Shaping a helical minibinder against a bacterial methyltransferase domain

The binder covered a largely hydrophobic surface on a bacterial methyltransferase domain-containing protein. Aromatic and leucine side chains from the target's N-terminal helix formed one side, and a tryptophan-bearing loop and several basic residues formed the other. All structures and binding effects described here were computed, not measured.

Target sequence: MHWLEFLKQFLTRNKEIGAVAESSDGLAELITDCASVETAKVVLELGPGTGVFTEKILQKMSDEAVFFALEVNPRFVEATKRRCPQSRVYHDTAVNARKYMDELGVTHCDAIVSGLPWASFSDELQDDILDAVLDVLKPGGTFATFAYLRGDKTEPGQQFRRKLNDRFSDVELSRTVWKNIPPAFVYRARSPE

Starting binder, 63 residues: MDEILKFLIKLLDEMTDEYIFVIDEVDGGDGYNEEDREEYLSNIFKAMKVLAKIIKKMIKENQ

This is the structural model for those sequences.
């Protein structure tokens, strides 16, 4: 188990401490706002995990919009489907996003939301997924992904930040959600026109 | 050393590193909230104190 998950449990479940983690709702509200999901016609989520962002996306997007998600962990696919029974979650790598675009009859995504642990990925995997993101994201579309504050300072996290700045026309950082234990923020990256 | 005790000592070390990190690093993101940062620091400090008590108790019980 990653020490950050243990820290979260220790802080929130220990009565002597009494930390109140904002449910992941605060980060979910922030990332979906950064991605402008309310105005998107096609929304792709990468790495939904247990579906916390998925739930917020589905709440905020228009009824006519198309949503799909890619998740490599089959337990997380099941967890997301349990939380969001009507969600379209495919058990596959984010690298294969184009395949599912073709199956859904859509040509581009207006917004992509990522829950992927970028700082844990190899250099090559970061490149492969970012290439797939830019392949399916419309010109001027938005890629929003969260980062843990401390993870962003690691070498893989900084490598990821450099790749975002190299590939996207505009990269902004949101405020830190300190109540998301551990603290996190959102990268908002705009695809080149 | 007991494997559980070793894990708890490592966890305390990680909490200390997190505390120092947060003190030294403040993101420049829009809408920075100093009060929430201070609350997070306080909670880490409380966690370090609780964990230290647990470790101390385990050491005494192993004597």
């Amino acid at each position: 188990m990653h020490w950050l998950e243990f820290l979260k449990q220790f802080l929130t479940r220990n009565k002597e401490i009494g930390a109140v983690a904002e449910s992941s709702d605060g980060l979910a509200e922030l990332i979906t706002d950064c991605a402008s999901v309310e105005t998107a016609k096609v929304v792709l989520e990468l790495g939904p995990g247990t579906g916390v962002f998925t739930e917020k996306i589905l709440q905020k997007m228009s009824d006519e919009a198309v949503f799909f998600a890619l998740e490599v962990n089959p337990r997380f696919v099941e967890a997301t489907k349990r939380r969001c029974p009507q969600s379209r979650v495919y058990h596959d790598t984010a690298v294969n996003a184009r395949k599912y675009m073709d199956e859904l009859g859509v040509t581009h995504c207006d917004a992509i939301v990522s829950g992927l642990p970028w700082a844990s990925f190899s250099d090559e995997l970061q490149d492969d997924i970012l290439d797939a993101v830019l392949d399916v994201l419309k010109p001027g579309g938005t890629f929003a992904t969260f980062a843990y504050l401390r993870g962003d300072k690691t070498e893989p996290g900084q490598q990821f930040r450099r790749k975002l700045n190299d590939r996207f026309s505009d990269v902004e950082l949101s405020r830190t959600v300190w109540k998301n234990i551990p603290p996190a923020f959102v990268y908002r990256a705009r695809s080149p026109e | 050393m007991d494997e559980i005790l070793k894990f708890l000592i490592k966890l305390l070390d990680e909490m200390t590193d997190e505390y120092i990190f947060v003190i030294d690093e403040v993101d420049g993101g829009d809408g920075y909230n100093e009060e929430d940062r201070e609350e997070y620091l306080s909670n880490i400090f409380k966690a370090m104190k609780v964990l230290a008590k647990i470790i101390k108790k385990m050491i005494k019980e192993n004597q």

Each variant was built on the parent sequence, meaning the best design up to that point.

The first variant was Phe21→Met/Tyr40→Phe/Ile54→Val. Phe21 had rested against target Leu149, Arg150 and Lys153, and Tyr40 against target Trp178 and Pro183, while Ile54 had no stable partner. The combination seemed to diminish predicted affinity sharply. No reliable complex emerged, so the loss could not be traced to one change.

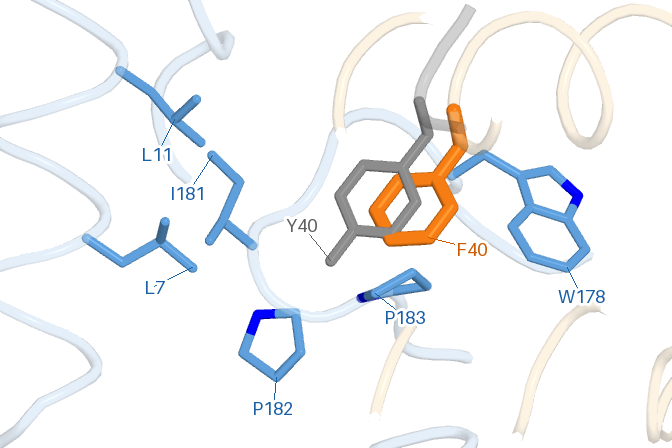
Tyr40→Phe near target Trp178, Ile181 and Pro183, with the old side chain gray, the new one orange and target residues blue. In every panel, a dashed line is a polar contact in that particular model; the text goes by what most predictions agree on, which may be fewer bonds.

Arg37→Phe replaced a second-helix residue lying against target Trp178. Relative to the parent sequence, it was predicted to disfavor complex formation. Phenylalanine still met the tryptophan, but binder Asp36 no longer did, and binder Glu39 approached target Glu16, possibly adding repulsion.

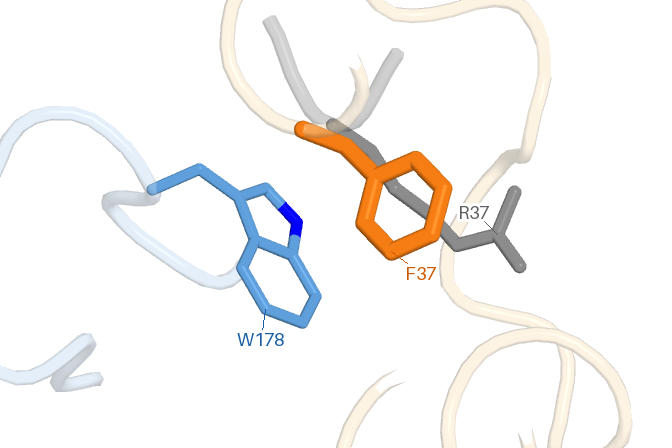
Arg37→Phe beside target Trp178.

Consider Asn43→Ile, at a second-helix position that had touched target Ile17 and Ala19. It tended to improve modelled binding and was kept. Isoleucine reached target Leu7 and Leu11, and pairing a nonpolar side chain with these leucines probably outweighed the lost salt bridge from binder Asp36 to target Lys179.

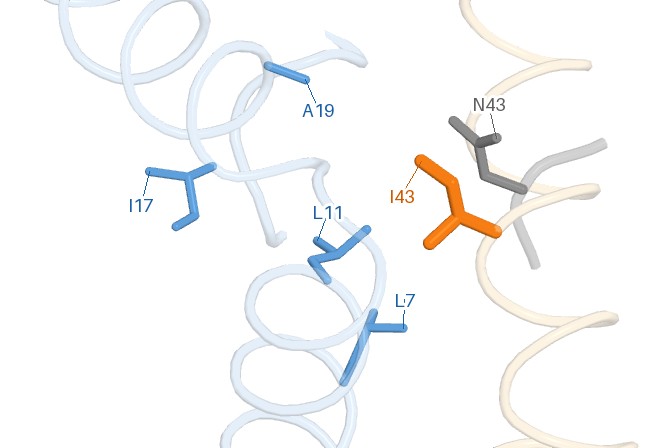
Asn43→Ile among target Leu7, Leu11, Ile17 and Ala19.

Next came Leu11→Ala/Glu14→Gly/Asn33→Glu/Leu51→Ala. Binder Leu11 had contacted target His2, Trp3 and Phe6, Glu14 had met target Trp3, Asn33 had grazed target Trp178, and Leu51 had leaned on target Phe6. The set seemed to enhance predicted affinity and was carried forward. Glu33 lay against target Trp178 and hydrogen-bonded to it and to the backbone of target Thr176. Both alanines still touched target Phe6, now joined by binder Phe7 and Leu8. The new hydrogen bonds or a closer fit may have helped, though neither was isolated.

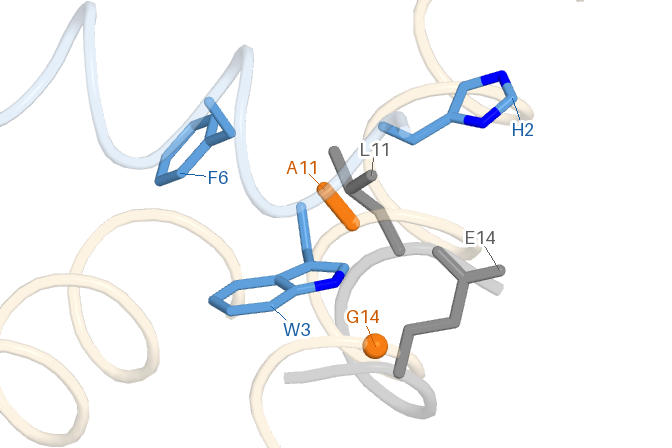
Leu11→Ala/Glu14→Gly facing target His2, Trp3 and Phe6.

Glu33→Asp shortened the side chain bonded to target Thr176 and Trp178. Compared with the parent sequence, it left computed complex formation essentially unaffected, and glutamate stayed. Aspartate only brushed that loop, and binder Glu39 lost its salt bridge to target Lys179, suggesting that these polar contacts contributed little.

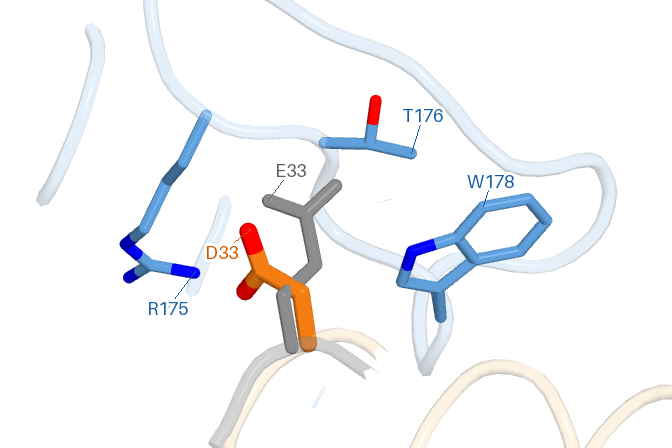
Glu33→Asp near target Arg175, Thr176 and Trp178.

Take Asp2→Ser/Val50→Ala, where Asp2 had made no lasting contact and Val50 had sat against target Phe10. The pair tended to improve predicted binding and was retained. Ser2 remained off the interface and Ala50 kept the same partner, so the contacts did not explain the gain.

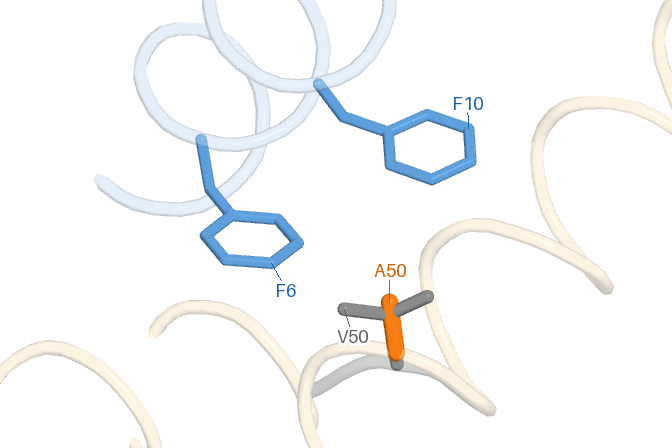
Val50→Ala beside target Phe6 and Phe10.

In Gly14→Glu/Met15→Leu/Ala51→Leu, the glycine had skimmed target Trp3 and Arg150, the methionine had covered target Trp3 and Phe6, and the alanine had also met that Phe6. These changes seemed to diminish modelled affinity. Glu14 hydrogen-bonded to the target's N-terminal residues, but binder positions 7, 8, 11 and 15 all lost target Phe6, which now touched binder Leu51 and Ile54. The restored bulk may have pushed the first helix away from that ring.

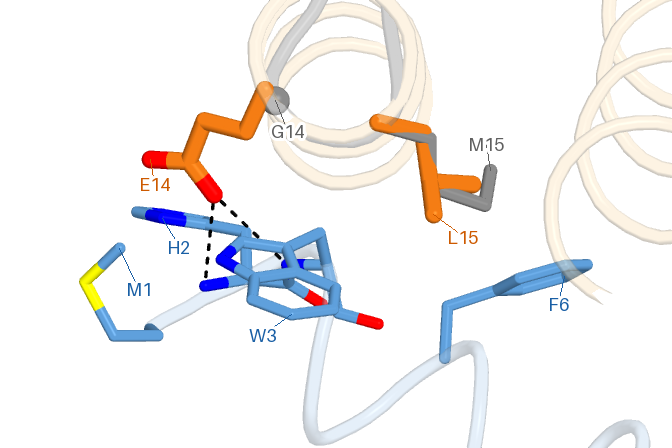
Gly14→Glu/Met15→Leu near target His2, Trp3 and Phe6.

Arg37→Phe was then tried in the newer background, where arginine still lay on target Trp178. Against this parent sequence, it was predicted to disfavor complex formation. The tryptophan contact persisted, but binder Asp36 stopped packing against target Lys179. Both tests disturbed Asp36, hinting that a rigid ring fitted here less well than flexible arginine.

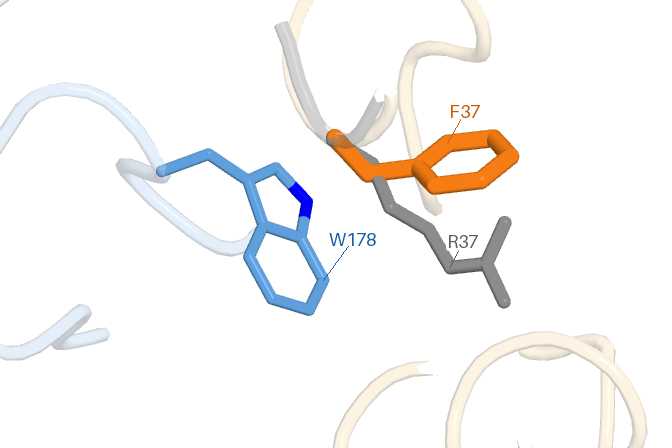
Arg37→Phe next to target Trp178.

Consider Met15→Leu/Gly29→Leu/Glu38→Gln, in which only the methionine had steady partners, target Trp3 and Phe6. This variant tended to improve computed binding and became the parent sequence. Leu15 held both rings, Leu29 grazed target Trp178, binder Glu25 gained contact with that tryptophan, and Gln38 stayed clear. Snugger packing at either aromatic site could have been responsible.

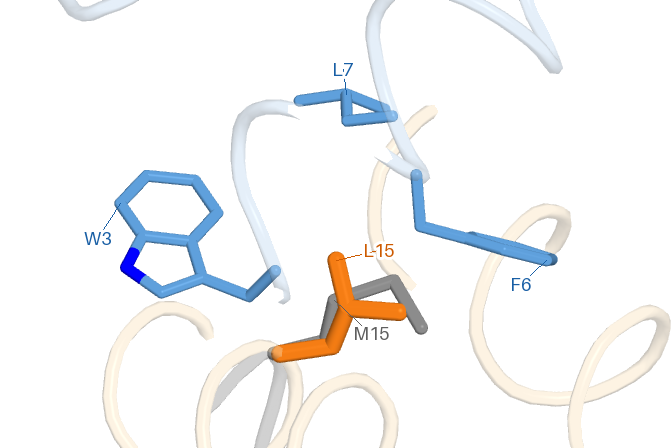
Met15→Leu facing target Trp3, Phe6 and Leu7.

Ala11→Pro/Glu25→Val altered an alanine touching target His2 and Phe6, and a loop glutamate that paired with target Lys153 and lay against target Trp178. Predicted affinity seemed to fall steeply, and the binder could not be placed with confidence. Proline probably disrupted the first helix, although losing the charge may also have mattered.

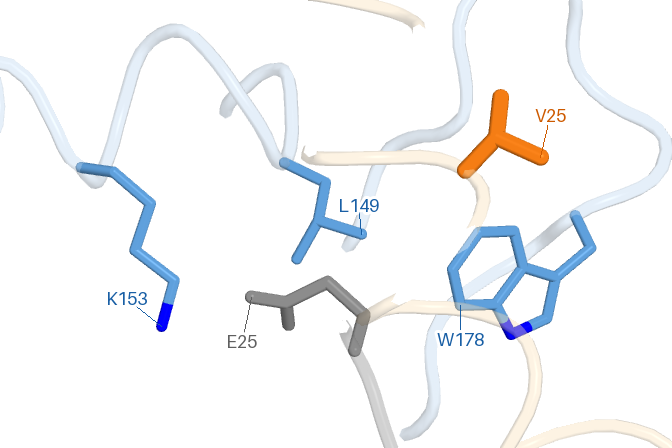
Glu25→Val overlaid on the parent's pose, near target Leu149, Lys153 and Trp178.

Lys10→Tyr changed a first-helix neighbor of target His2. Relative to the parent sequence, it seemed to leave modelled complex formation unaffected and was not adopted. Tyrosine touched the same histidine, so either side chain apparently sufficed.

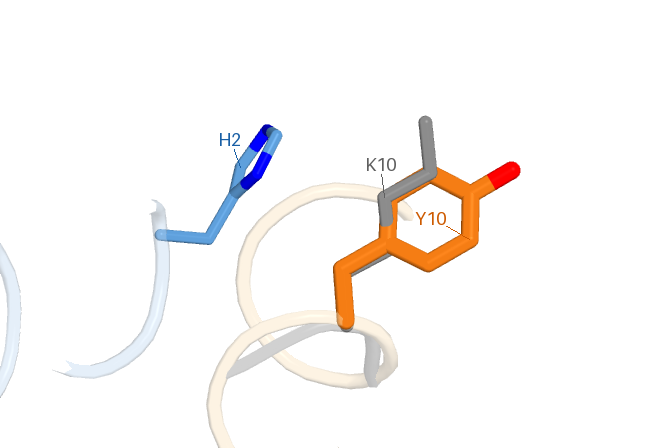
Lys10→Tyr beside target His2.

Now take Tyr40→Phe alone, at a ring nestled against target Trp178, Ile181 and Pro183. It worsened predicted binding greatly. Phenylalanine kept those partners, but binder Glu33 lost its hydrogen bond to target Trp178, and binder Asp36 its salt bridge to target Lys179. The hydroxyl may have organized this polar region, and its removal could have contributed to the first variant's result.

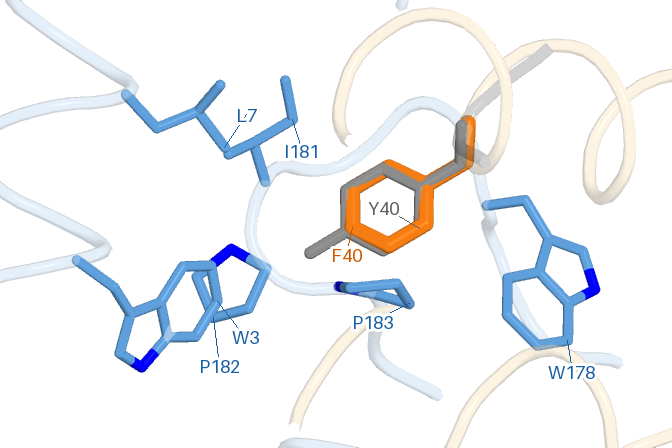
Tyr40→Phe among target Trp178, Ile181, Pro182 and Pro183.

Glu18→Leu/Glu33→Asp/Asp36→Asn/Lys46→Glu spanned both helices. Glu18 and Asp36 had formed salt bridges with target Arg150 and Lys179 respectively, Glu33 had bonded to target Thr176 and Trp178, and Lys46 had lain along target Phe10. The set seemed to diminish computed affinity severely, leaving no dependable pose. Since Glu33→Asp alone had been tolerated, removing the salt bridges was a plausible cause, though the charge reversal could not be excluded.

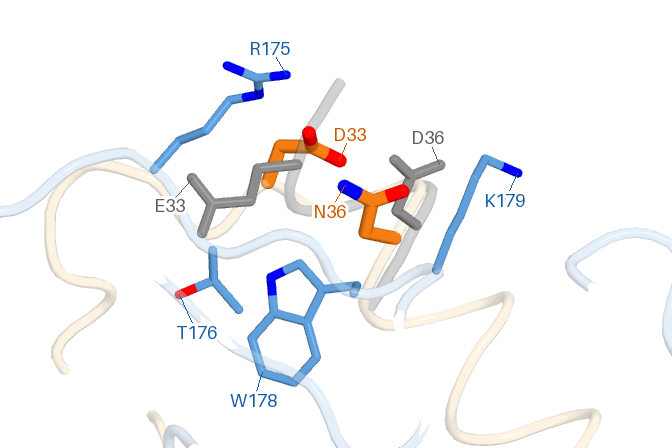
Glu33→Asp/Asp36→Asn overlaid on the parent's pose, near target Thr176, Trp178 and Lys179.

Leu15→Val shortened the residue spanning target Trp3 and Phe6. Compared with the parent sequence, it was predicted to strongly disfavor complex formation. Valine reached only the tryptophan, while binder Ala11 lost target His2 and binder Ile44 lost target Leu7. This site probably needed the reach of leucine or methionine, both also better helix formers than valine.

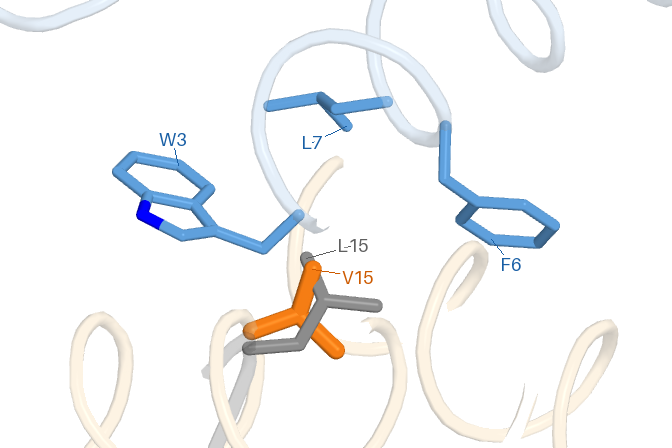
Leu15→Val near target Trp3, Phe6 and Leu7.

Consider Asp17→Asn/Glu18→Val, where Asp17 had just brushed target Arg150, and Glu18 had paired with that arginine while resting on target Trp3. The changes worsened modelled binding drastically, and no convincing complex was found. Both variants lacking Glu18 had now fared this way, implicating its salt bridge, although it was never changed alone.

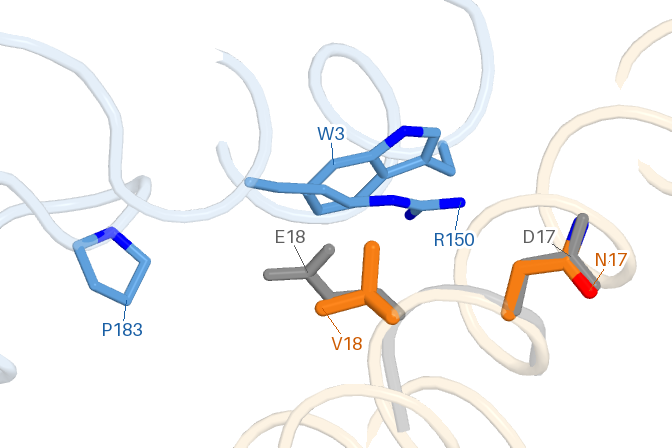
Asp17→Asn/Glu18→Val overlaid on the parent's pose, near target Trp3, Arg150 and Pro183.

Leu29→Val trimmed a loop residue in glancing contact with target Trp178. It seemed to leave predicted affinity intact, and leucine stayed. Valine found no regular partner and binder Glu39 lost its salt bridge to target Lys179, suggesting that both interactions were peripheral.

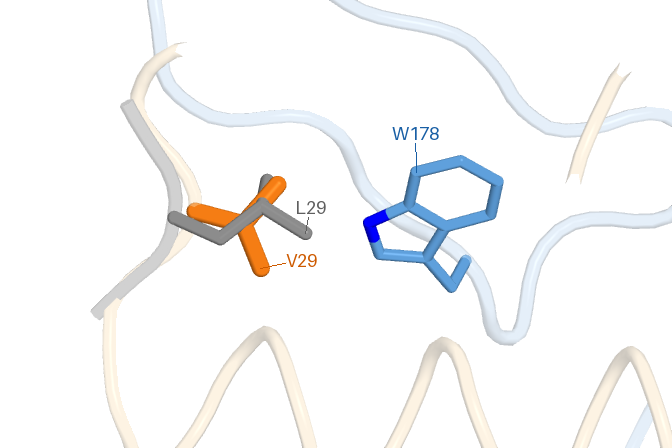
Leu29→Val near target Trp178.

The best design therefore carried Asp2→Ser/Leu11→Ala/Glu14→Gly/Met15→Leu/Gly29→Leu/Asn33→Glu/Glu38→Gln/Asn43→Ile/Val50→Ala/Leu51→Ala. It was predicted to bind far better than the starting binder, with a confidently modelled interface.

Final sequence: MSEILKFLIKALDGLTDEYIFVIDEVDGLDGYEEEDRQEYLSIIFKAMKAAAKIIKKMIKENQ

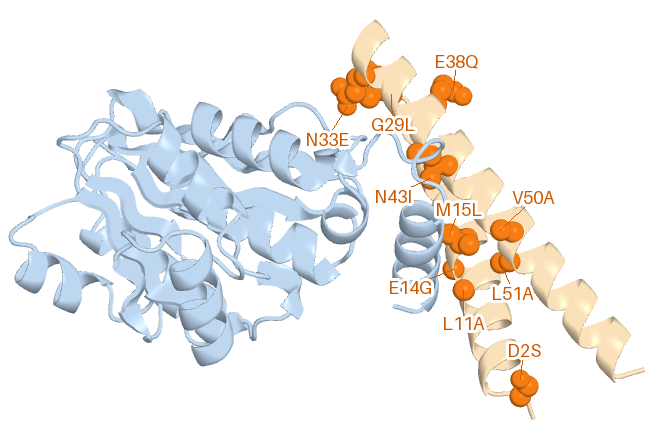
The final complex, with the target pale blue, the binder pale orange and side chains that differ from the start as orange spheres.

Against the target's N-terminal helix, the predictions favored a close nonpolar fit, with leucine at binder position 15 and isoleucine at 43. Small residues at 11, 14, 50 and 51 accompanied gains, though only within grouped changes. At the target's Trp178 loop, the clearest preferences were for tyrosine at binder position 40 and arginine at 37. The favored designs also kept binder Glu18, Glu25 and Asp36 opposite target Arg150, Lys153 and Lys179, and binder Phe21 against target Leu149, although none was tested alone. Binder positions 10, 29 and 33 allowed some latitude. The predictions argued against phenylalanine at 37 or 40 and valine at 15 and, less directly, against proline within the first helix or removal of those acidic side chains.